# Side-chain edits at a nanobody interface with an Asgard DUF2240 protein

The starting design is a 112-residue nanobody (VHH) modelled against a DUF2240 family protein from the Asgard group. It meets two target loops and their neighbouring residues with both its CDRs and its framework.

Target sequence, possibly one domain of the protein: MNGRDILLILVHLFRKRGEEVKIHKAVEYLSFTCRYGTPSNIRKLLSVALEKDMISRMEDSISAKFEYGVQRLSPNQTAILRNQVVITSTNNEMH

Starting nanobody: EVQLVESGGGLVQAGGSLRLSCVASGIDVSTARLAWYRQPPGNERDWVATIAPRETYYADSVKGRFTVSRDNAKNTLYLQMNSLEPEDTATYYCWDKEYQIWGQGTLVTVSS

A model of the two together, with the target as the first chain:
């Protein structure tokens, strides 16, 4: 999974769930509502995002370090990512 | 000193309306990215709305009922809540993205 796909997923998260999102709520939303992948793979995605300095963490919450402006997420862009989140680059899960 | 102070909470019957205020100090409301959150009793904080210079976003659960706005002259953020439901009962907080600070909160109770 490339950095552009990670960015699109994070834009979707913060546009729909707000400026500061609790980690377990982010995982719940992206896994079960959006169906991007399993909770384990989503937690690995968040760890990769943190390592790449795309998000910041404060206690049990995350915030974007990028601007996610007014650009709309098209339904087609998010649909092609359904069930596509598989993270093999790390075993670290954000909790 | 950077500070946010909410006010305007209270008891209101279902179907009613209420306007919350958030007075900012040390933050210029006209250029800030500010948000409203709420914490229902016994639950975690949930996002309600965001306002920035050129954009406004709402959680799906409040869209069409709540309106966020600002008065730059008073350096104040508002949340107008209409068609209130018992599920809107919560402590409401304002939040600033730059400093990542919270106000102390104001309690809204919606009775059936």
């Amino acid at each position: 999974m490339n950095g552009r796909d990670i960015l699109l997923i994070l834009v979707h998260l913060f546009r729909k769930r707000g400026e500061e999102v609790k980690i377990h709520k982010a995982v719940e939303y992206l896994s079960f509502t959006c169906r991007y992948g399993t909770p384990s793979n989503i937690r690995k995605l968040l760890s990769v995002a943190l390592e790449k300095d795309m998000i910041s963490r404060m206690e049990d919450s995350i915030s974007a370090k990028f601007e996610y402006g007014v650009q709309r997420l098209s339904p087609n862009q998010t649909a092609i990512l359904r069930n596509q989140v598989v993270i093999t680059s790390t075993n670290n899960e954000m909790h | 000193e950077v500070q946010l102070v909410e006010s305007g909470g209270g008891l209101v019957q279902a179907g009613g309306s209420l306007r919350l205020s958030c007075v900012a100090s040390g933050i210029d409301v006209s250029t800030a990215r500010l948000a409203w959150y709420r914490q229902p009793p016994g639950n975690e904080r949930d996002w309600v709305a965001t306002i920035a210079p050129r954009e406004t976003y709402y959680a799906d659960s409040v869209k069409g009922r709540f309106t966020v706005s600002r008065d730059n002259a008073k350096n104040t953020l508002y949340l107008q809540m209409n068609s209130l439901e018992p599920e809107d009962t919560a402590t409401y907080y304002c939040w600033d993205k730059e400093y990542q600070i919270w106000g102390q909160g104001t309690l809204v109770t919606v009775s059936s």

Residues are numbered sequentially along each chain, without an antibody numbering scheme. All structures here are computational predictions, and all outcomes are calculated from their interfaces rather than measured.

Target E19 lies in the middle of the site, where it forms salt bridges with binder R33 and K97 and a hydrogen bond with binder T50. Binder Y37 and W95 contact both E19 and its neighbour E20, while binder W47 covers target K16, R17 and G18. Around the edge, binder E55 rests against target G69, Y57 against R15, Q100 against M58, and E44 against K22 and H24. Each round modifies the running best, which is initially this design.

## Round 1. T50D/Y57R

The CDR2 pair T50D/Y57R ranks about level with the starting design and is not kept. Binder D50 replaces a hydrogen bond to target E19 with a nearby like charge. Binder R57 leaves target R15, forms a salt bridge with E19, and hydrogen-bonds to Y68 and the F14 backbone. Elsewhere, binder D46 pairs with target R17, and binder W95 loses its hydrogen bond to target E20. The gains and losses may cancel.

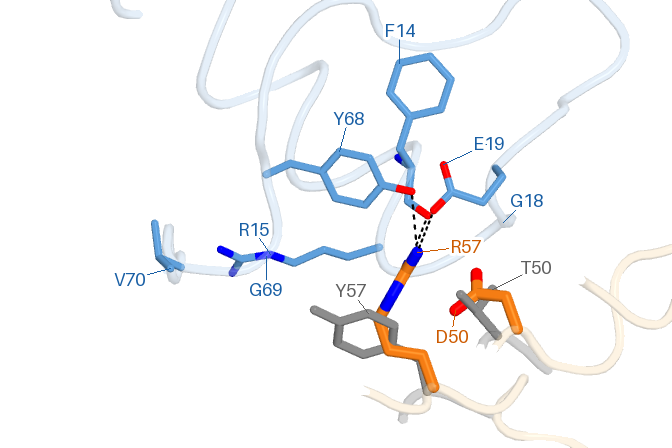
T50D/Y57R near target F14, R15, E19 and Y68, with old side chains in gray, new ones in orange and target residues in blue. The close-ups each come from a single predicted structure, whose polar contacts are dashed; the text follows the consensus of the predictions, so the two can differ.

## Round 2. E55S

E55S, in CDR2, leaves the ranking essentially unchanged, so the starting design stays. The shorter serine only grazes target G69, and the hydrogen bond from binder W95 to target E20 is again absent. The glutamate appears to contribute little here.

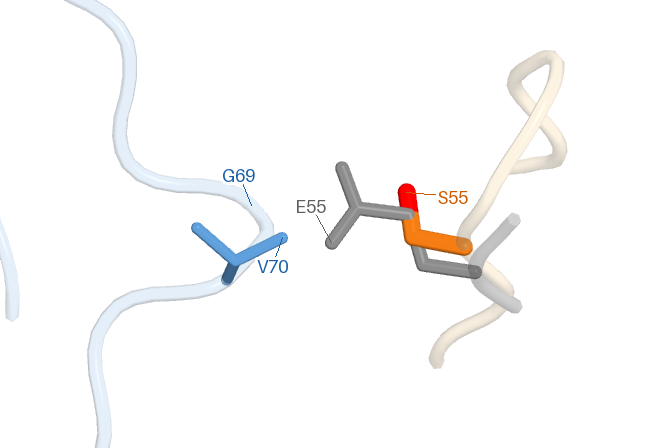
E55S beside target G69 and V70.

## Round 3. Y57A

With Y57A, the design ranks about the same, and the edit is set aside. Alanine gives up the tyrosine's contact with target R15. Binder T50 also disengages from target E19, and binder W95 loses its hydrogen bond. In exchange, binder K97 settles against target E19, W102 against E20, and Q100 hydrogen-bonds to S63. The ring at position 57 seems dispensable, perhaps because other contacts compensate.

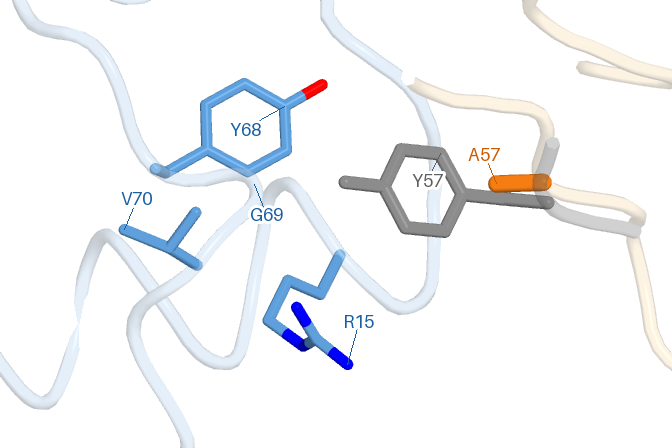
Y57A with target R15, Y68, G69 and V70.

## Round 4. R33Y/Y57Q

R33Y/Y57Q ranks worse than the starting design and is dropped. Tyrosine at CDR1 position 33 cannot reproduce the arginine's salt bridge to target E19, and glutamine replaces the ring that lay against target R15. The variant has no reliable placement on the target, so its contacts are unknown. Since position 57 tolerates alanine, the lost charge is the likelier cause, although the edits are not separated.

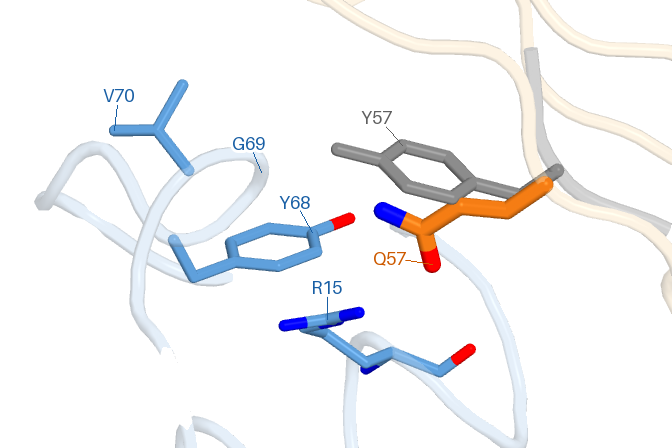
The Y57Q edit near target R15, Y68, G69 and V70.

## Round 5. R33W/A35N

The CDR1 edits R33W/A35N rank lower and are not retained. Originally, binder R33 pairs with target E19 and binder A35 just reaches the same residue. The edits remove a positive charge and add bulk around that carboxylate. Either change could be harmful, and the predicted complex is too uncertain to distinguish them.

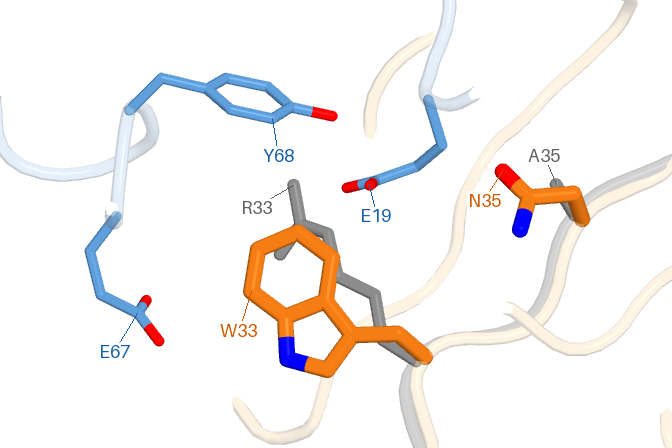
R33W/A35N with target E19, E67 and Y68.

## Round 6. T50I/K97M

Combining T50I in CDR2 with K97M in CDR3 lowers the ranking, and neither is carried forward. Both original side chains make polar contacts with target E19, and the lysine also hydrogen-bonds to the backbone of target A64. Isoleucine and methionine can supply none of these bonds. No dependable binding arrangement emerges, plausibly because the surroundings of E19 become too nonpolar.

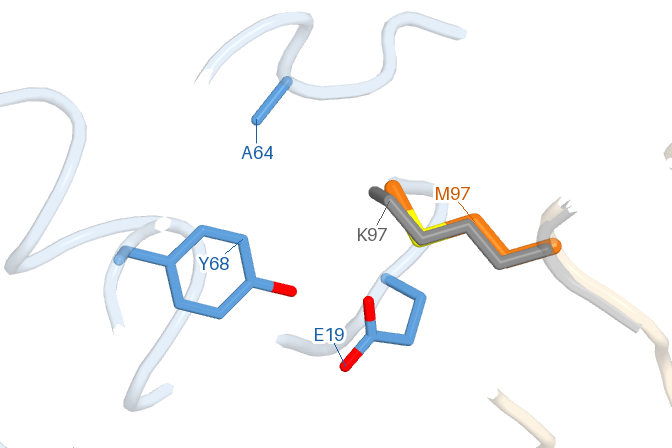
K97M near target E19, A64 and Y68, with the variant laid onto the earlier design's pose.

## Round 7. T50I

T50I alone ranks worse than the starting design, which remains the running best. This edit is enough to make the nanobody's placement uncertain. It removes the hydroxyl that bonds to target E19, but that bond also disappears in round 3 without a net penalty. The larger hydrophobic side chain may therefore be the problem, crowding a charged group.

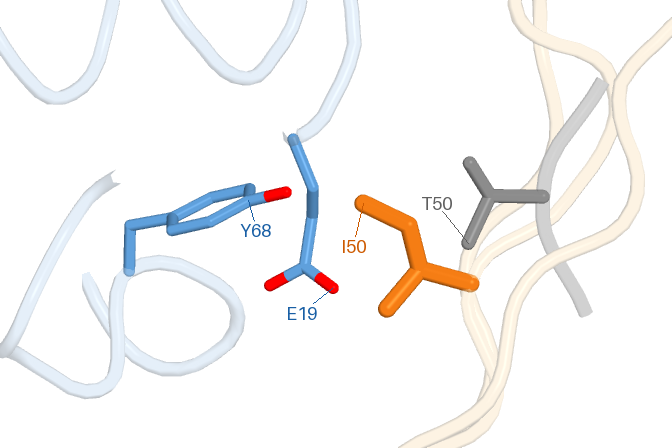
T50I beside target E19 and Y68.

## Round 8. R33A

The single edit R33A ranks lower and is discarded. Alanine has neither the charge to pair with target E19 nor the length to lie along it, and the prediction no longer settles on a clear complex. With position 33 now isolated, the result suggests that the arginine helps hold the nanobody on this loop.

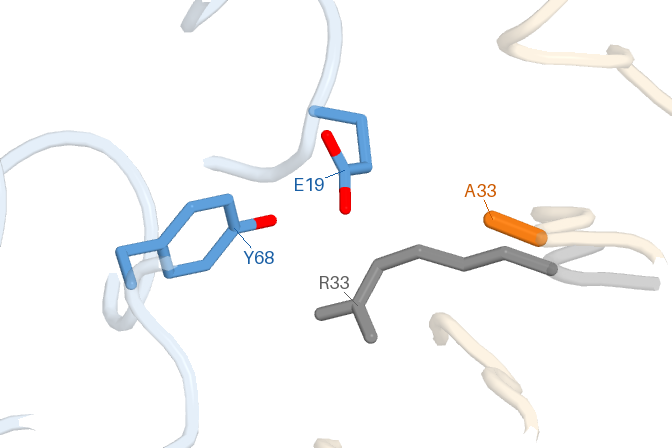
R33A beside target E19 and Y68.

## Round 9. Y57L

Y57L ranks better than the starting design and becomes the running best. Where tyrosine leaned on target R15, leucine makes only glancing contact with R15, Y68 and G69. The hydrogen bond between binder W95 and target E20 is lost as well. These contacts do not explain the gain. Leucine may simply fit the space better than either tyrosine or alanine.

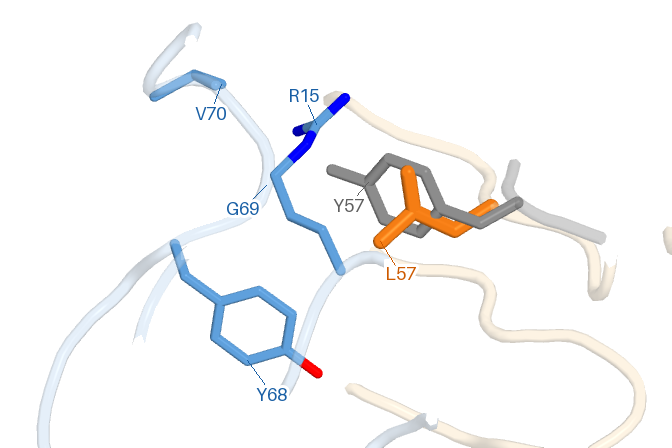
Y57L among target R15, Y68, G69 and V70.

## Round 10. S30R

Adding S30R to the Y57L design makes no appreciable difference to its rank, and serine is retained. Neither side chain at this CDR1 position keeps a consistent contact with the target, so the added charge presumably has no partner within reach.

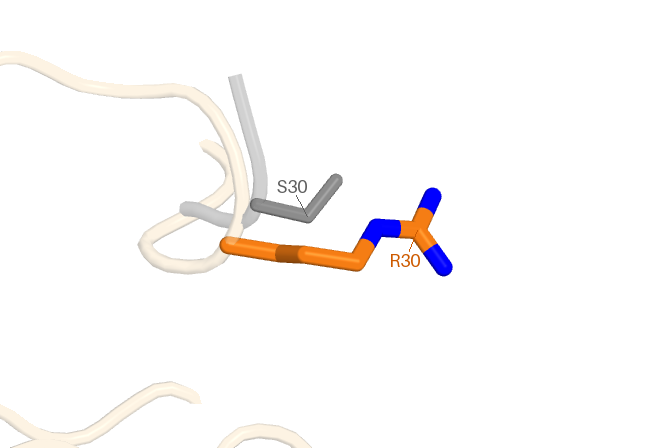
S30R, with no target residue close enough to be drawn.

## Round 11. R33M/W95H

R33M/W95H ranks far below the running best and is rejected. Methionine retains much of the arginine's length but cannot form its salt bridge with target E19. In CDR3, histidine offers a smaller, more polar ring than the tryptophan that spans target E19 and E20. The variant cannot be positioned with confidence. Altering two neighbours of E19 together probably explains the drop, but their shares are unknown.

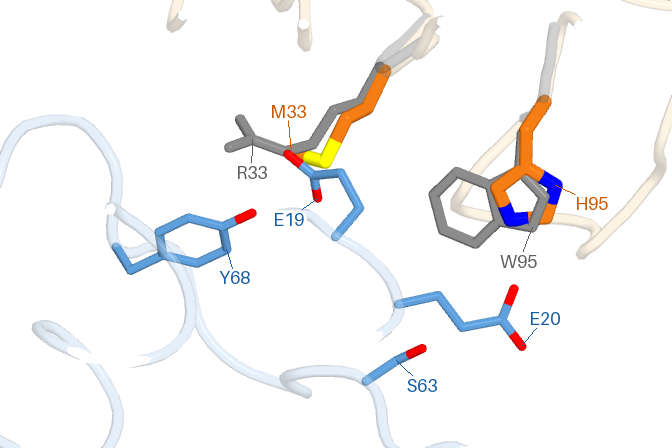
R33M/W95H superimposed on the earlier design's pose, with target E19, E20, S63 and Y68.

## Round 12. L57V/W95M

With L57V/W95M, the design ranks far worse, leaving Y57L as the running best. Valine shortens a side chain in light contact with target R15, Y68 and G69, while methionine replaces the broad ring against target E19 and E20 with a flexible chain. The resulting geometry is unreliable. This round and the previous one both remove binder W95, which suggests that the tryptophan matters, though neither tests it alone.

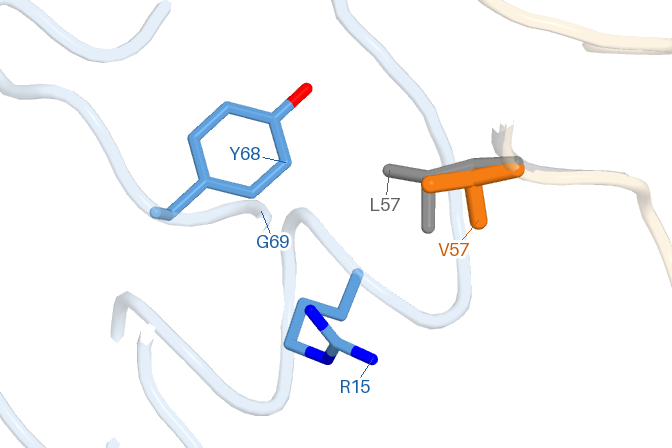
L57V overlaid on the earlier design's pose, near target R15, Y68 and G69.

## Round 13. E55Y

E55Y ranks higher and joins Y57L in the running best. Glutamate rested only on target G69, whereas tyrosine extends across G69 and V70. Binder R33 gains a salt bridge to target E67, and binder L57 sits more firmly against target R15. Hydrogen bonds from binder T50 to target E19, and from binder Y37 to the E19 backbone, are lost. The flat ring plausibly suits the exposed backbone at glycine and the nonpolar valine beside it.

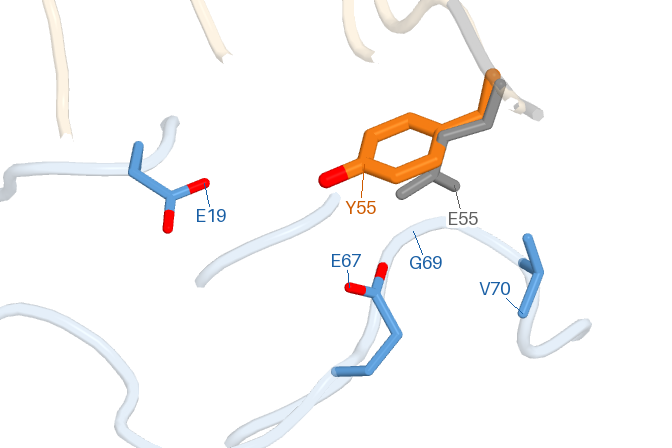
E55Y with target E19, E67, G69 and V70.

## Round 14. R54E

The CDR2 charge reversal R54E ranks on a par with the running best and is not adopted. Arginine and glutamate each merely brush target V70. Charge seems to matter little at this position, even though it adjoins binder Y55.

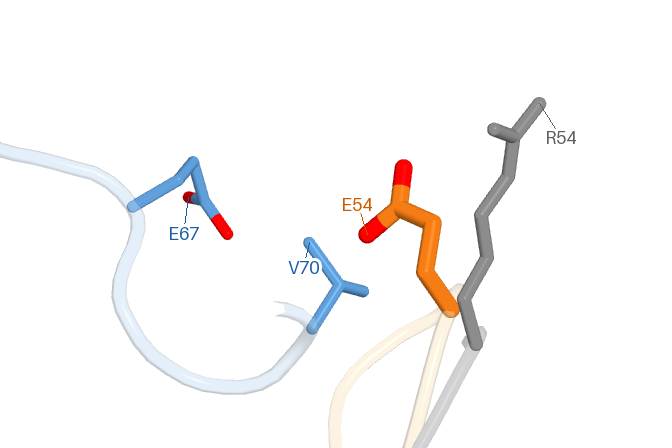
R54E near target E67 and V70.

## Round 15. Y55R

Y55R ranks worse, so the tyrosine stays. Arginine still lies across target G69 and V70 and adds a hydrogen bond to the G69 backbone, but it brings positive charge close to target R15 and R72. Binder L57 loses its close contact with R15. Farther away, binder Y37 closes on target E20, and binder R45 pairs with E20 while approaching the like-charged target K22. Repulsion may outweigh the added contacts.

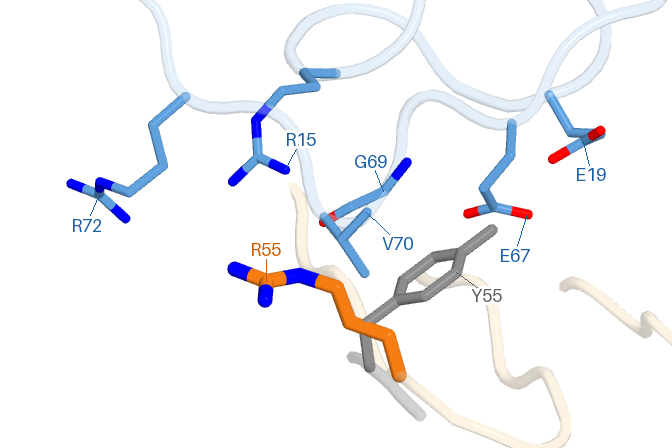
Y55R with target R15, G69, V70 and R72.

## Round 16. L57I

The conservative edit L57I ranks lower than the running best and is not kept. In the current design, leucine nestles against both target R15 and Y68, while isoleucine retains only R15. The two side chains have the same size and similar hydrophobicity, so shape is the likely cause: branching nearer the backbone may keep isoleucine from reaching Y68.

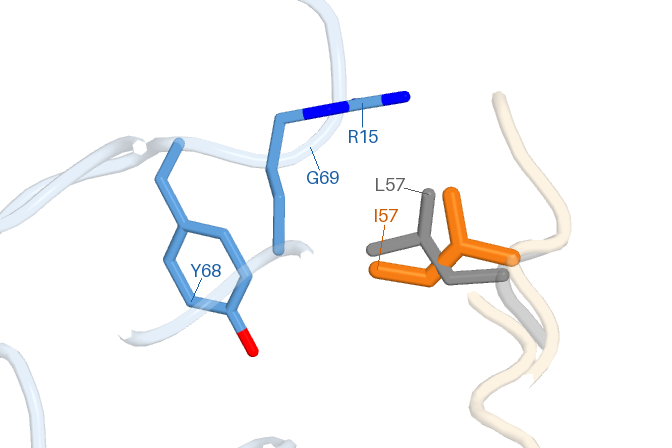
L57I beside target R15, Y68 and G69.

## Round 17. K97W

K97W ranks far lower and is discarded. The lysine runs alongside target E19, forms a salt bridge with it and donates a hydrogen bond to the backbone of target A64. Tryptophan makes only marginal contact with either residue, and binder L57 slips away from target Y68. A bulky neutral ring appears to be a poor substitute for a flexible amine between these polar groups.

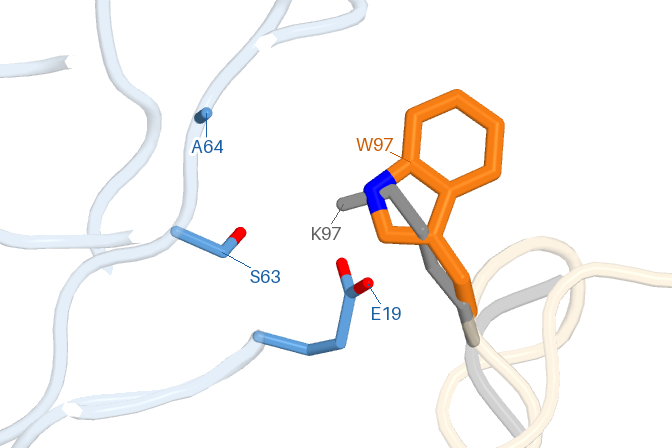
K97W with target E19, S63 and A64.

## Round 18. K97N

With K97N, the design ranks worse, and lysine is retained. Asparagine preserves the hydrogen bond to the target A64 backbone but loses the contacts with E19. Binder R33 trades its salt bridge to target E67 for backbone hydrogen bonds at A64 and F66, and binder A35 meets target E19. Target K16 loses both its salt bridge with binder D60 and its proximity to binder K63. Hydrogen bonding alone seems insufficient at position 97, pointing to a need for the lysine's charge and reach.

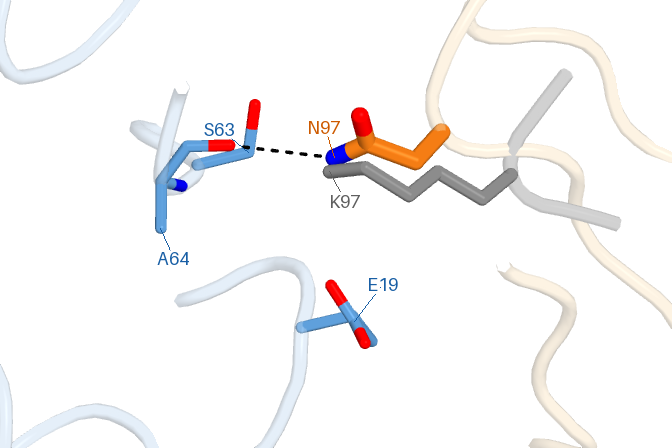
K97N with target E19, S63 and A64.

## Round 19. R33K/Q100N

R33K/Q100N ranks better, and both edits are carried forward. Like arginine, binder K33 lies against target E19 and forms salt bridges with E19 and E67. In CDR3, the shorter N100 largely withdraws from target M58, while framework Y37 gains close contact with target E20. Lysine is the only replacement tried at position 33 that keeps the positive charge, which probably explains why it is tolerated. The small contact changes do not clearly explain the gain, and neither edit can be credited alone.

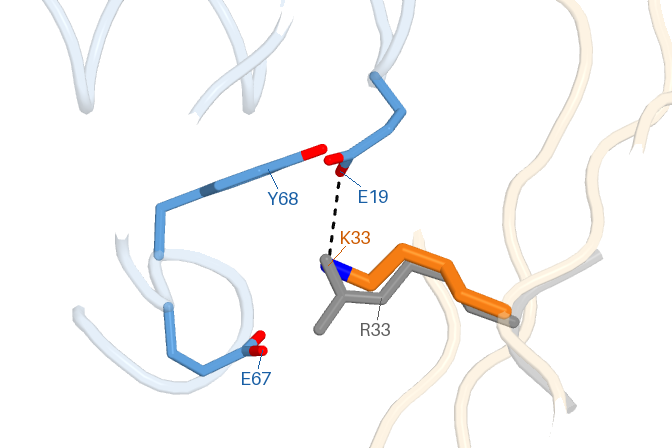
The R33K edit with target E19, E67 and Y68.

## Final design

The overall best design carries R33K/E55Y/Y57L/Q100N. It ranks far better than the starting design, and its interface is predicted with confidence.

Final nanobody: EVQLVESGGGLVQAGGSLRLSCVASGIDVSTAKLAWYRQPPGNERDWVATIAPRYTLYADSVKGRFTVSRDNAKNTLYLQMNSLEPEDTATYYCWDKEYNIWGQGTLVTVSS

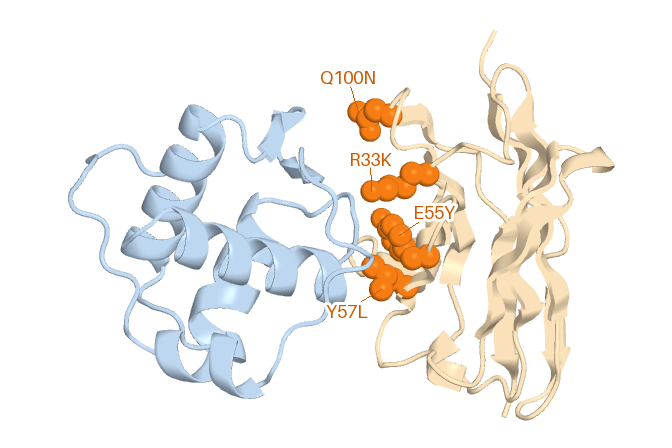
The whole final complex, with the target in pale blue, the binder in pale orange and the side chains that differ from the start as orange spheres.

## What the target wants from a binder

The predictions favor positive charges at binder positions 33 and 97, both directed at target E19. Lysine or arginine serves at 33, where it can also reach target E67. Lysine serves at 97, where it also bonds to the target A64 backbone. Tryptophan at binder position 95 covers target E19 and E20 and appears worth keeping, although the evidence comes only from paired edits.

In CDR2, the predictions favor tyrosine at 55, which in the final model lies over target E67, G69 and V70 and hydrogen-bonds to E67. At 57 they favor leucine, fitted against target R15 and Y68. The framework supplies further contacts that no edit tests: binder Y37 with target E20, E44 with H24, W47 with K16 through G18, and D60 with K16. The charge changes tried at binder positions 30 and 54 have little effect.

For predicted binding, the changes to avoid are neutral residues at 33 or 97, isoleucine at 50 or 57, and arginine in place of tyrosine at 55, where it approaches target R15 and R72. In these models, positive charge helps where it reaches the target's glutamates, while the adjoining surface prefers uncharged side chains of the appropriate shape.